# Designing a minibinder against ribosome-binding factor A

Our target is ribosome-binding factor A from a Phycisphaerae bacterium, a protein that helps the small ribosomal subunit mature. The site spans two helical regions, the strands between them and nearby loops, mixing charged side chains with hydrophobic ones.

Here is the target: MSIRTEKIGSLIRRIVSETLLREVSDPRIDGLVSITKVEVTADLREARVYVSLLGNKNPAPTVLEGLRSATHRFHRELKEQLTMRTVPHVSFHLDESLKKEADVLRKIDEAMGRVPPSEAADDPVADKD

And here is our starting binder, 63 residues in three helices: SRLEYEIDLRIENAELYAKFKKYEKAVQELTFFIESYKDKLSKETLEKLLRMRAEYQKKFDAQ

Co-folded model of the target and the binder:
Amino acid sequence: MSIRTEKIGSLIRRIVSETLLREVSDPRIDGLVSITKVEVTADLREARVYVSLLGNKNPAPTVLEGLRSATHRFHRELKEQLTMRTVPHVSFHLDESLKKEADVLRKIDEAMGRVPPSEAADDPVADKD
Amino acid sequence: SRLEYEIDLRIENAELYAKFKKYEKAVQELTFFIESYKDKLSKETLEKLLRMRAEYQKKFDAQ
Repeated sequence: MSIRTEKIGSLIRRIVSETLLREVSDPRIDGLVSITKVEVTADLREARVYVSLLGNKNPAPTVLEGLRSATHRFHRELKEQLTMRTVPHVSFHLDESLKKEADVLRKIDEAMGRVPPSEAADDPVADKD
Repeated sequence: SRLEYEIDLRIENAELYAKFKKYEKAVQELTFFIESYKDKLSKETLEKLLRMRAEYQKKFDAQ
């Protein structure tokens, strides 16, 4: 990815993240939704937005549909905030790190006192010996 | 893939959550990253992330 597409990707990540927090209240979008990567095509026509999901009550396909239902808001904000004549079309994709995230989520909840620590009888957390 | 980009992204995500007063999510973002990468982070970076998390935790507790 070139320096120009990297800069555009970084701007898109910030704009989309802010728009999500400010303007999107779809109940399908629950838990932690973090944009981990934006890949802009060389022709600047598409921006692939990768998301990491943590602690969501809804299954990943449902969360993604919520994000996709707000595509017009994301596109409008990109059109207003980018200095491009034609803004890239945004598409949402799952970042493939989900298994690792599930283990970390359990550790976060334990550290915050929200669930009792696993008793280490059945499925110990894999991040220690 | 590049650790420095991952660090910068996670800090930016946490700061964004904090900007909108979503302090619990800012703590979750930082904790997720710290637990995923603690063996690869420099001591200086780890201390910075832990300080950020503690600040956001305090703000969350005050809500």

Every structure and binding outcome we discuss is computed, and none is measured. Each variant is made from the current lead, the best design so far, and compared with it. Replacements always refer to the binder.

## F20I/F32H

We begin with two phenylalanines. Phe20, in the binder's first helix, rests against target Glu18, Leu21 and Arg22. Phe32, in its second, lies on target Leu54 and Val104.

Swap in F20I/F32H and the predicted binding is much weaker. No reliable bound arrangement emerges. Isoleucine is smaller and histidine more polar, so either could spoil hydrophobic packing.

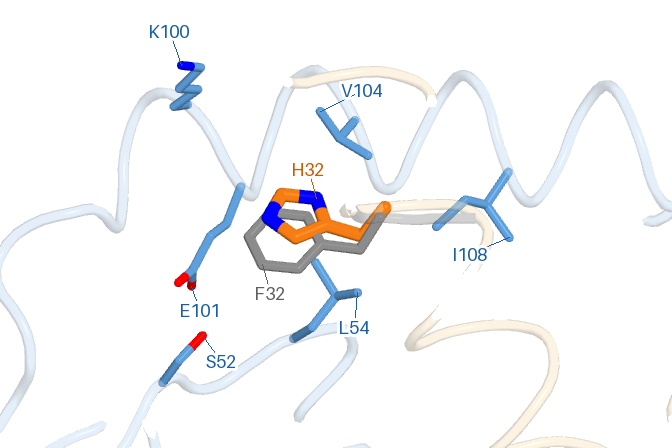
F32H overlaid on the earlier pose near target Leu54 and Val104, with the old side chain gray, the new one orange and target residues blue. These views use one predicted model apiece and draw its polar contacts as dashes; the text follows the consensus of the predictions, so the two can differ.

## Y17F

Tyr17, in the first helix, touches target Leu21 and Leu32 and hydrogen-bonds to the backbone of Val33.

For Y17F, the predicted outcome is a large gain of affinity, and this becomes the current lead. Phe17 keeps both leucine contacts and gives up the hydrogen bond. Perhaps that bond never repaid the cost of stripping water from the hydroxyl in such greasy surroundings.

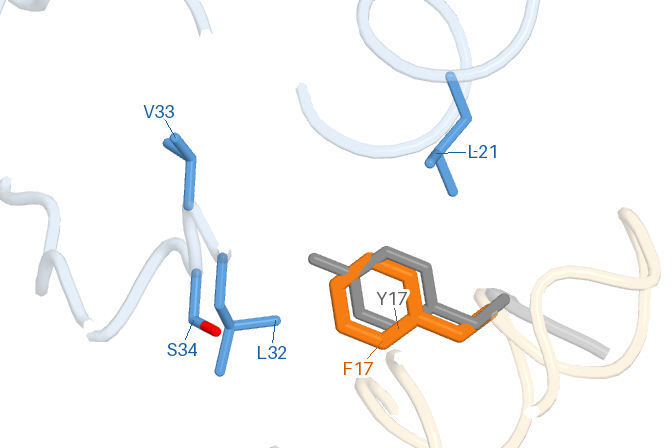
Y17F beside target Leu21, Leu32 and Val33.

## L9H/K38R

Leu9, in the first helix, lies against target Arg13 and Thr36. Lys38, in the second, sits near another positive charge, target Lys107.

Following L9H/K38R, the modelled complex is more stable, so we carry both forward. His9 stays against target Arg13 and hydrogen-bonds to the Thr36 backbone, while Arg38 has no lasting contact. The new bond or reduced repulsion could explain the gain, although binder Arg2 now approaches the like-charged target Lys37.

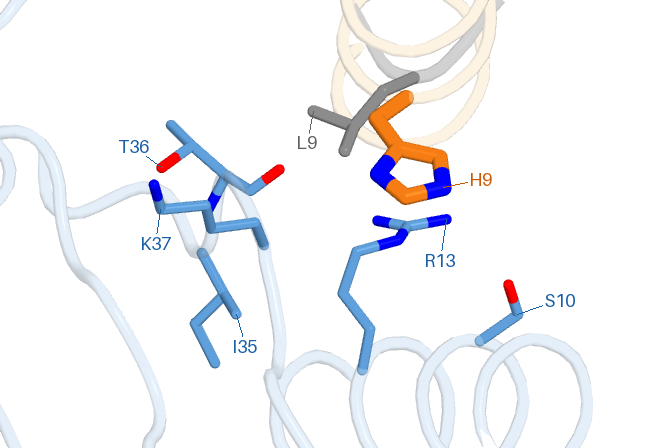
L9H near target Arg13 and Thr36.

## E12R/Y37W

Glu12, in the first helix, forms salt bridges with target Arg13 and Arg14. Tyr37, in the second, touches target Leu98.

The short version for E12R/Y37W: likely much worse binding. The binder adopts a different pose, with Arg12 making no sustained contact and Trp37 landing on target Leu21 and Leu32. Facing arginines with another arginine is a plausible cause, though the bulkier tryptophan may contribute.

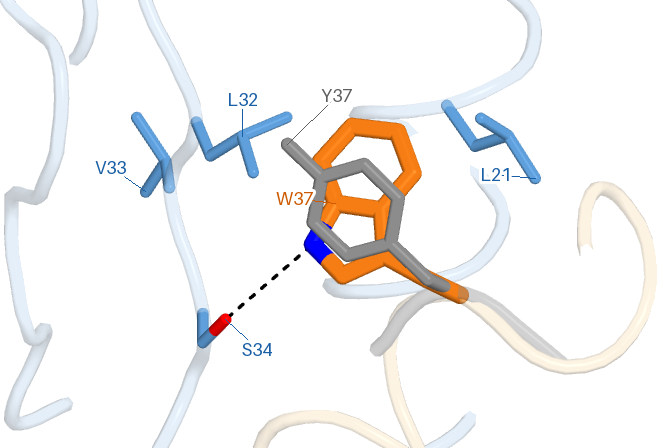
Y37W near target Leu21 and Leu32, with the earlier binder overlaid on the new pose.

## L16Y/F32M

Leu16, in the first helix, nestles against target Ser17, Glu18 and Leu21. Binder Phe32 covers target Leu54, Leu98 and Val104.

The computed outcome of L16Y/F32M is a strongly destabilized complex. The binder docks differently, with Tyr16 at target Arg106 and Asp109, and Met32 at Ser34, Ile35 and Thr36. Tyrosine may be too large for the original spot, or methionine a poor substitute for a flat ring.

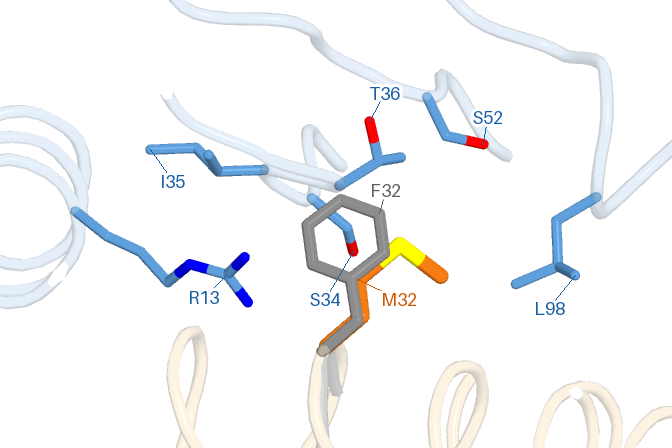
F32M near target Ser34, Ile35 and Thr36, with the earlier binder overlaid on the new pose.

## N13E

Asn13, in the first helix, hydrogen-bonds to target Arg13 and the backbone of Ile35.

Swap in N13E and we expect a far weaker binder. There is no dependable pose to inspect. Glutamate might seem a natural partner for arginine, but it is longer than asparagine and cannot donate a hydrogen bond, which probably makes it a poor match for the neighboring backbone.

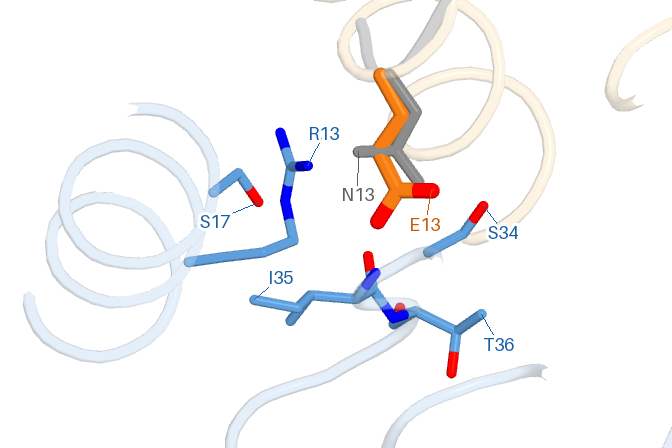
N13E overlaid on the earlier pose near target Arg13 and Ile35.

## E12R/F17Y

Binder Glu12 pairs with target Arg13 and Arg14, while Phe17 sits on target Leu21 and Leu32.

For E12R/F17Y, the prediction is a large loss of affinity, with no trustworthy pose. We already know that tyrosine fares worse at position 17. Yet the starting binder docks with it, so the charge reversal probably adds damage.

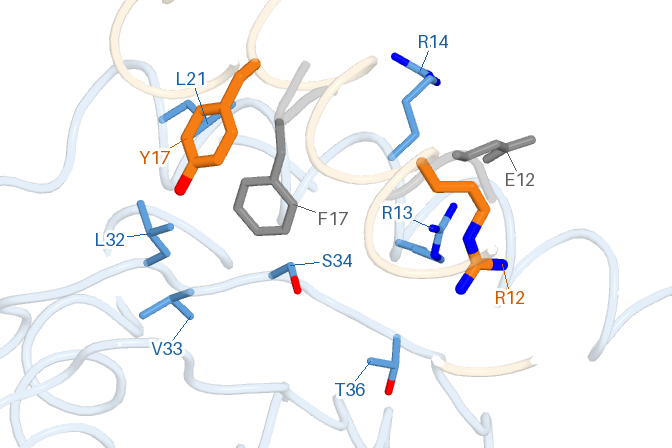
E12R/F17Y with target Arg13, Arg14, Leu21 and Leu32.

## L16A/F17D

Binder Leu16 and Phe17 both touch target Leu21, with Leu16 also reaching Ser17 and Glu18, and Phe17 reaching Leu32.

Following L16A/F17D, the complex is predicted to be far less stable. The binder finds no convincing placement. Alanine removes packing surface and aspartate puts a charge against leucines, and either could undermine this patch.

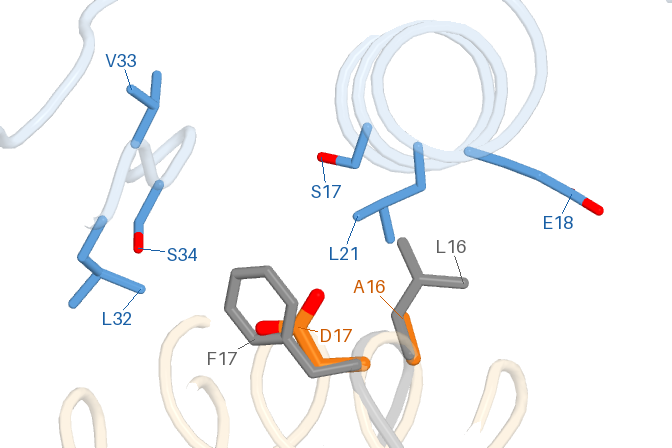
L16A/F17D overlaid on the earlier pose near target Glu18, Leu21 and Leu32.

## R10L/F20L

Arg10, in the first helix, only grazes target Ser34, Thr36, Ser52 and Leu98. Binder Phe20 leans on target Glu18, Leu21 and Arg22.

The short version for R10L/F20L: binding is likely far worse. The pose is too uncertain to read. Leucine may cover less of the target helix than phenylalanine, but losing the arginine could matter as well.

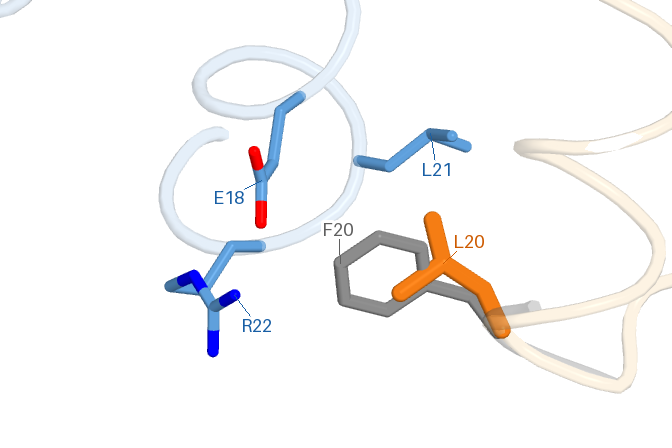
F20L overlaid on the earlier pose near target Glu18, Leu21 and Arg22.

## F17G/K25F

Binder Phe17 contacts target Leu21 and Leu32. Lys25, in the second helix, also touches that Leu32 and hydrogen-bonds to the target's Gly31 backbone.

F17G/K25F greatly destabilizes the modelled complex. Gly17 hardly reaches target Leu21, while Phe25 settles onto both leucines and lacks the lysine's hydrogen bond. Binder His9 trades its bond to target Thr36 for one to Arg13. The relocated ring apparently cannot make up for these losses, and glycine may also loosen the helix.

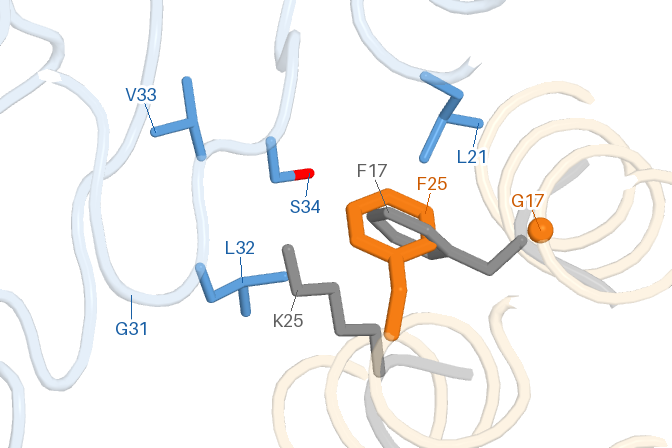
F17G/K25F with target Leu21, Gly31 and Leu32.

## F20M/Y37F

Binder Phe20 lies along target Glu18, Leu21 and Arg22, and binder Tyr37 meets target Leu98.

Swap in F20M/Y37F and the computed binding weakens sharply, leaving no credible pose. This is another loss without a ring at position 20, suggesting that its shape matters. But each came with a second replacement, here the removal of a hydroxyl.

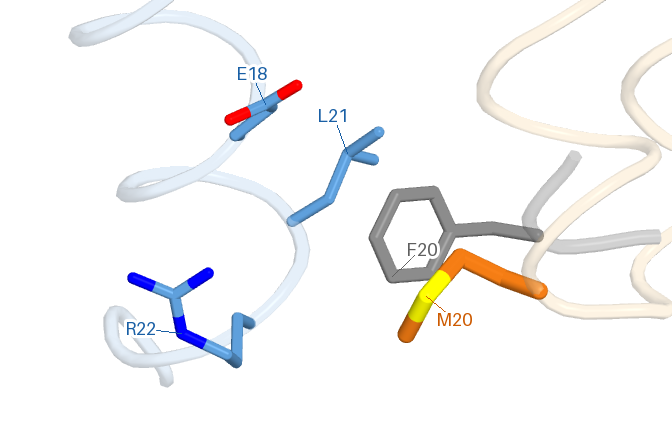
F20M beside target Glu18, Leu21 and Arg22.

## R10K

This variant changes only binder Arg10, which brushes target Ser34, Thr36, Ser52 and Leu98.

For R10K, the predicted loss of affinity is large. Lys10 still skims the same residues except Leu98, and binder His9 loses its bond to the target's Thr36 backbone. These modest changes don't fully explain the drop. Since leucine here also accompanies a loss, arginine may offer something beyond charge.

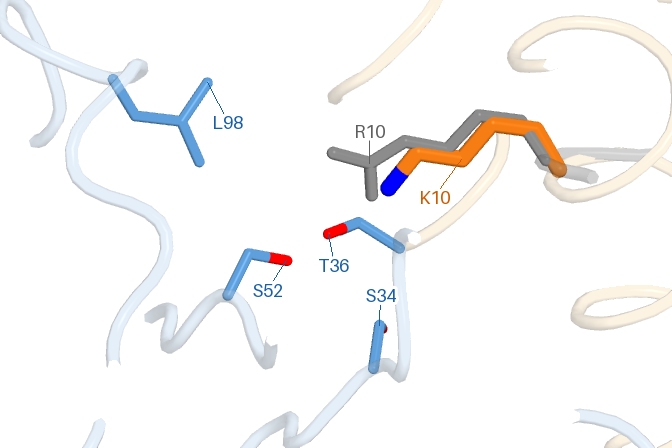
R10K near target Ser34, Thr36, Ser52 and Leu98.

## K25R/F32L

Binder Lys25 bonds to the target's Gly31 backbone and touches Leu32. Binder Phe32 spans target Leu54, Leu98 and Val104.

Following K25R/F32L, we expect a much less stable complex. Arg25 preserves the lysine's contacts, but the leucine at 32 no longer reaches target Leu54, making incomplete packing a reasonable suspect. Binder His9 also loses its backbone bond, and binder Glu35 approaches the like-charged target Asp103.

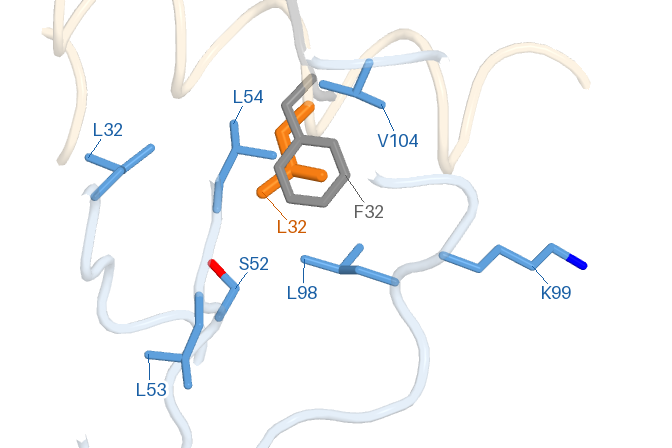
F32L among target Leu54, Leu98 and Val104.

## E29T/S36V

Both positions lie in the second helix. Glu29 hydrogen-bonds to target Ser34, and Ser36 touches target Leu98.

The short version for E29T/S36V: likely a far poorer binder, with no well-defined pose. Threonine may be too short to reach the serine, and both new side chains branch close to the backbone, which helices tend to disfavor.

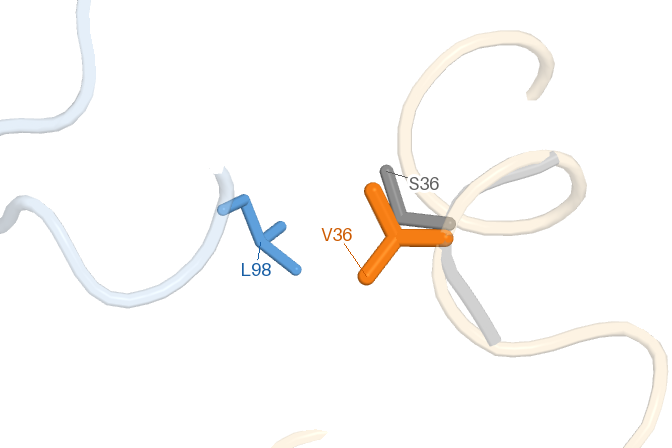
S36V overlaid on the earlier pose beside target Leu98.

## Y5F/F32Y

Tyr5, early in the first helix, rests on target Lys37. Binder Phe32 occupies the patch formed by target Leu54, Leu98 and Val104.

Y5F/F32Y stabilizes the predicted complex and becomes the current lead. Tyr32 keeps the ring's contacts and adds a hydrogen bond to the target's Leu98 backbone, while Phe5 only grazes target Glu6. Binder Gln57 now meets target Met112, and binder Arg2 is no longer near target Lys37. The added bond is an appealing explanation, but we cannot separate the two replacements.

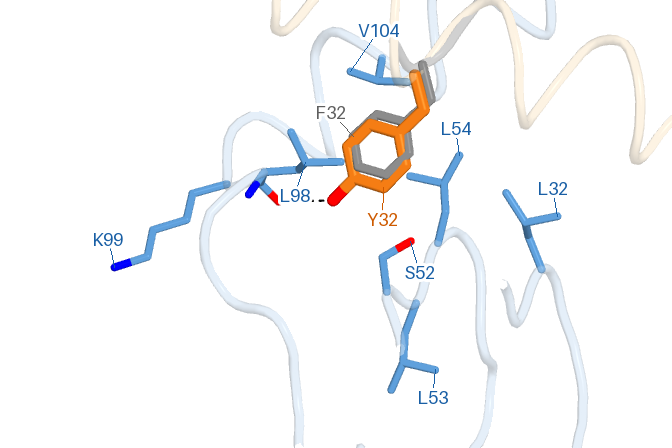
F32Y among target Leu54, Leu98 and Val104.

## E29M

Here we change only binder Glu29, the hydrogen-bond partner of target Ser34.

Swap in E29M and the binder ends up much weaker in the prediction. Met29 turns to target Leu32 and the pose shifts. Binder Glu24 and Val27 lose contact with target Met112, and Glu24 loses its salt bridge to target Arg114. Together with the threonine variant, this suggests that glutamate's bond helps position the second helix.

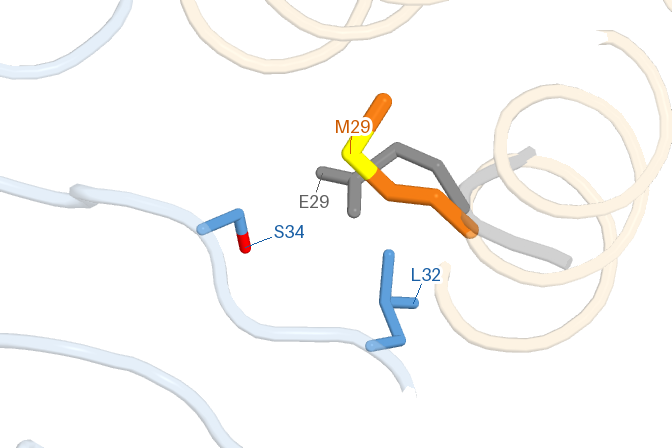
E29M near target Leu32 and Ser34, with the earlier binder overlaid on the new pose.

## What this target wants

The best design carries Y5F/L9H/Y17F/F32Y/K38R. It has a confidently modelled interface and is predicted to bind far better than the start.

Its sequence is: SRLEFEIDHRIENAELFAKFKKYEKAVQELTYFIESYRDKLSKETLEKLLRMRAEYQKKFDAQ

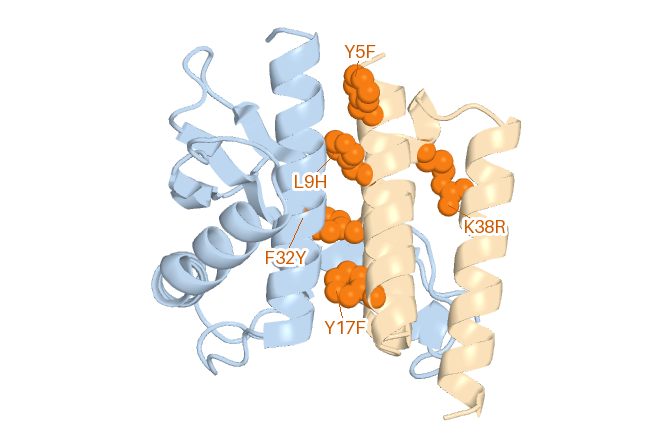
The final complex, with the target pale blue, the binder pale orange and side chains that differ from the start as orange spheres.

The predictions favor a hydrophobic cluster of binder Leu16, Phe17 and Phe20 around target Leu21, and a ring at binder position 32 over target Leu54, Leu98 and Val104. The plain ring wins at 17, while the best design has tyrosine at 32, bonded to the backbone. The evidence for 16, 20 and 32 comes only from paired replacements.

Around these patches, the predictions favor specific polar partners: binder Glu12 facing target Arg13 and Arg14, Asn13 at the target's Ile35 backbone, and Glu29 at target Ser34. Binder His9 and Lys25 add backbone bonds, and Arg10 is worth keeping despite its light touch. Binder Glu24, Val27, Gln28 and Thr31 extend the interface toward target Ile108, Met112 and Arg114.

What the predictions discourage is positive charge at 12, glutamate at 13, methionine at 29 and giving up the rings at 17, 20 or 32. Against this target, even trading Arg10 for lysine carries a large predicted cost.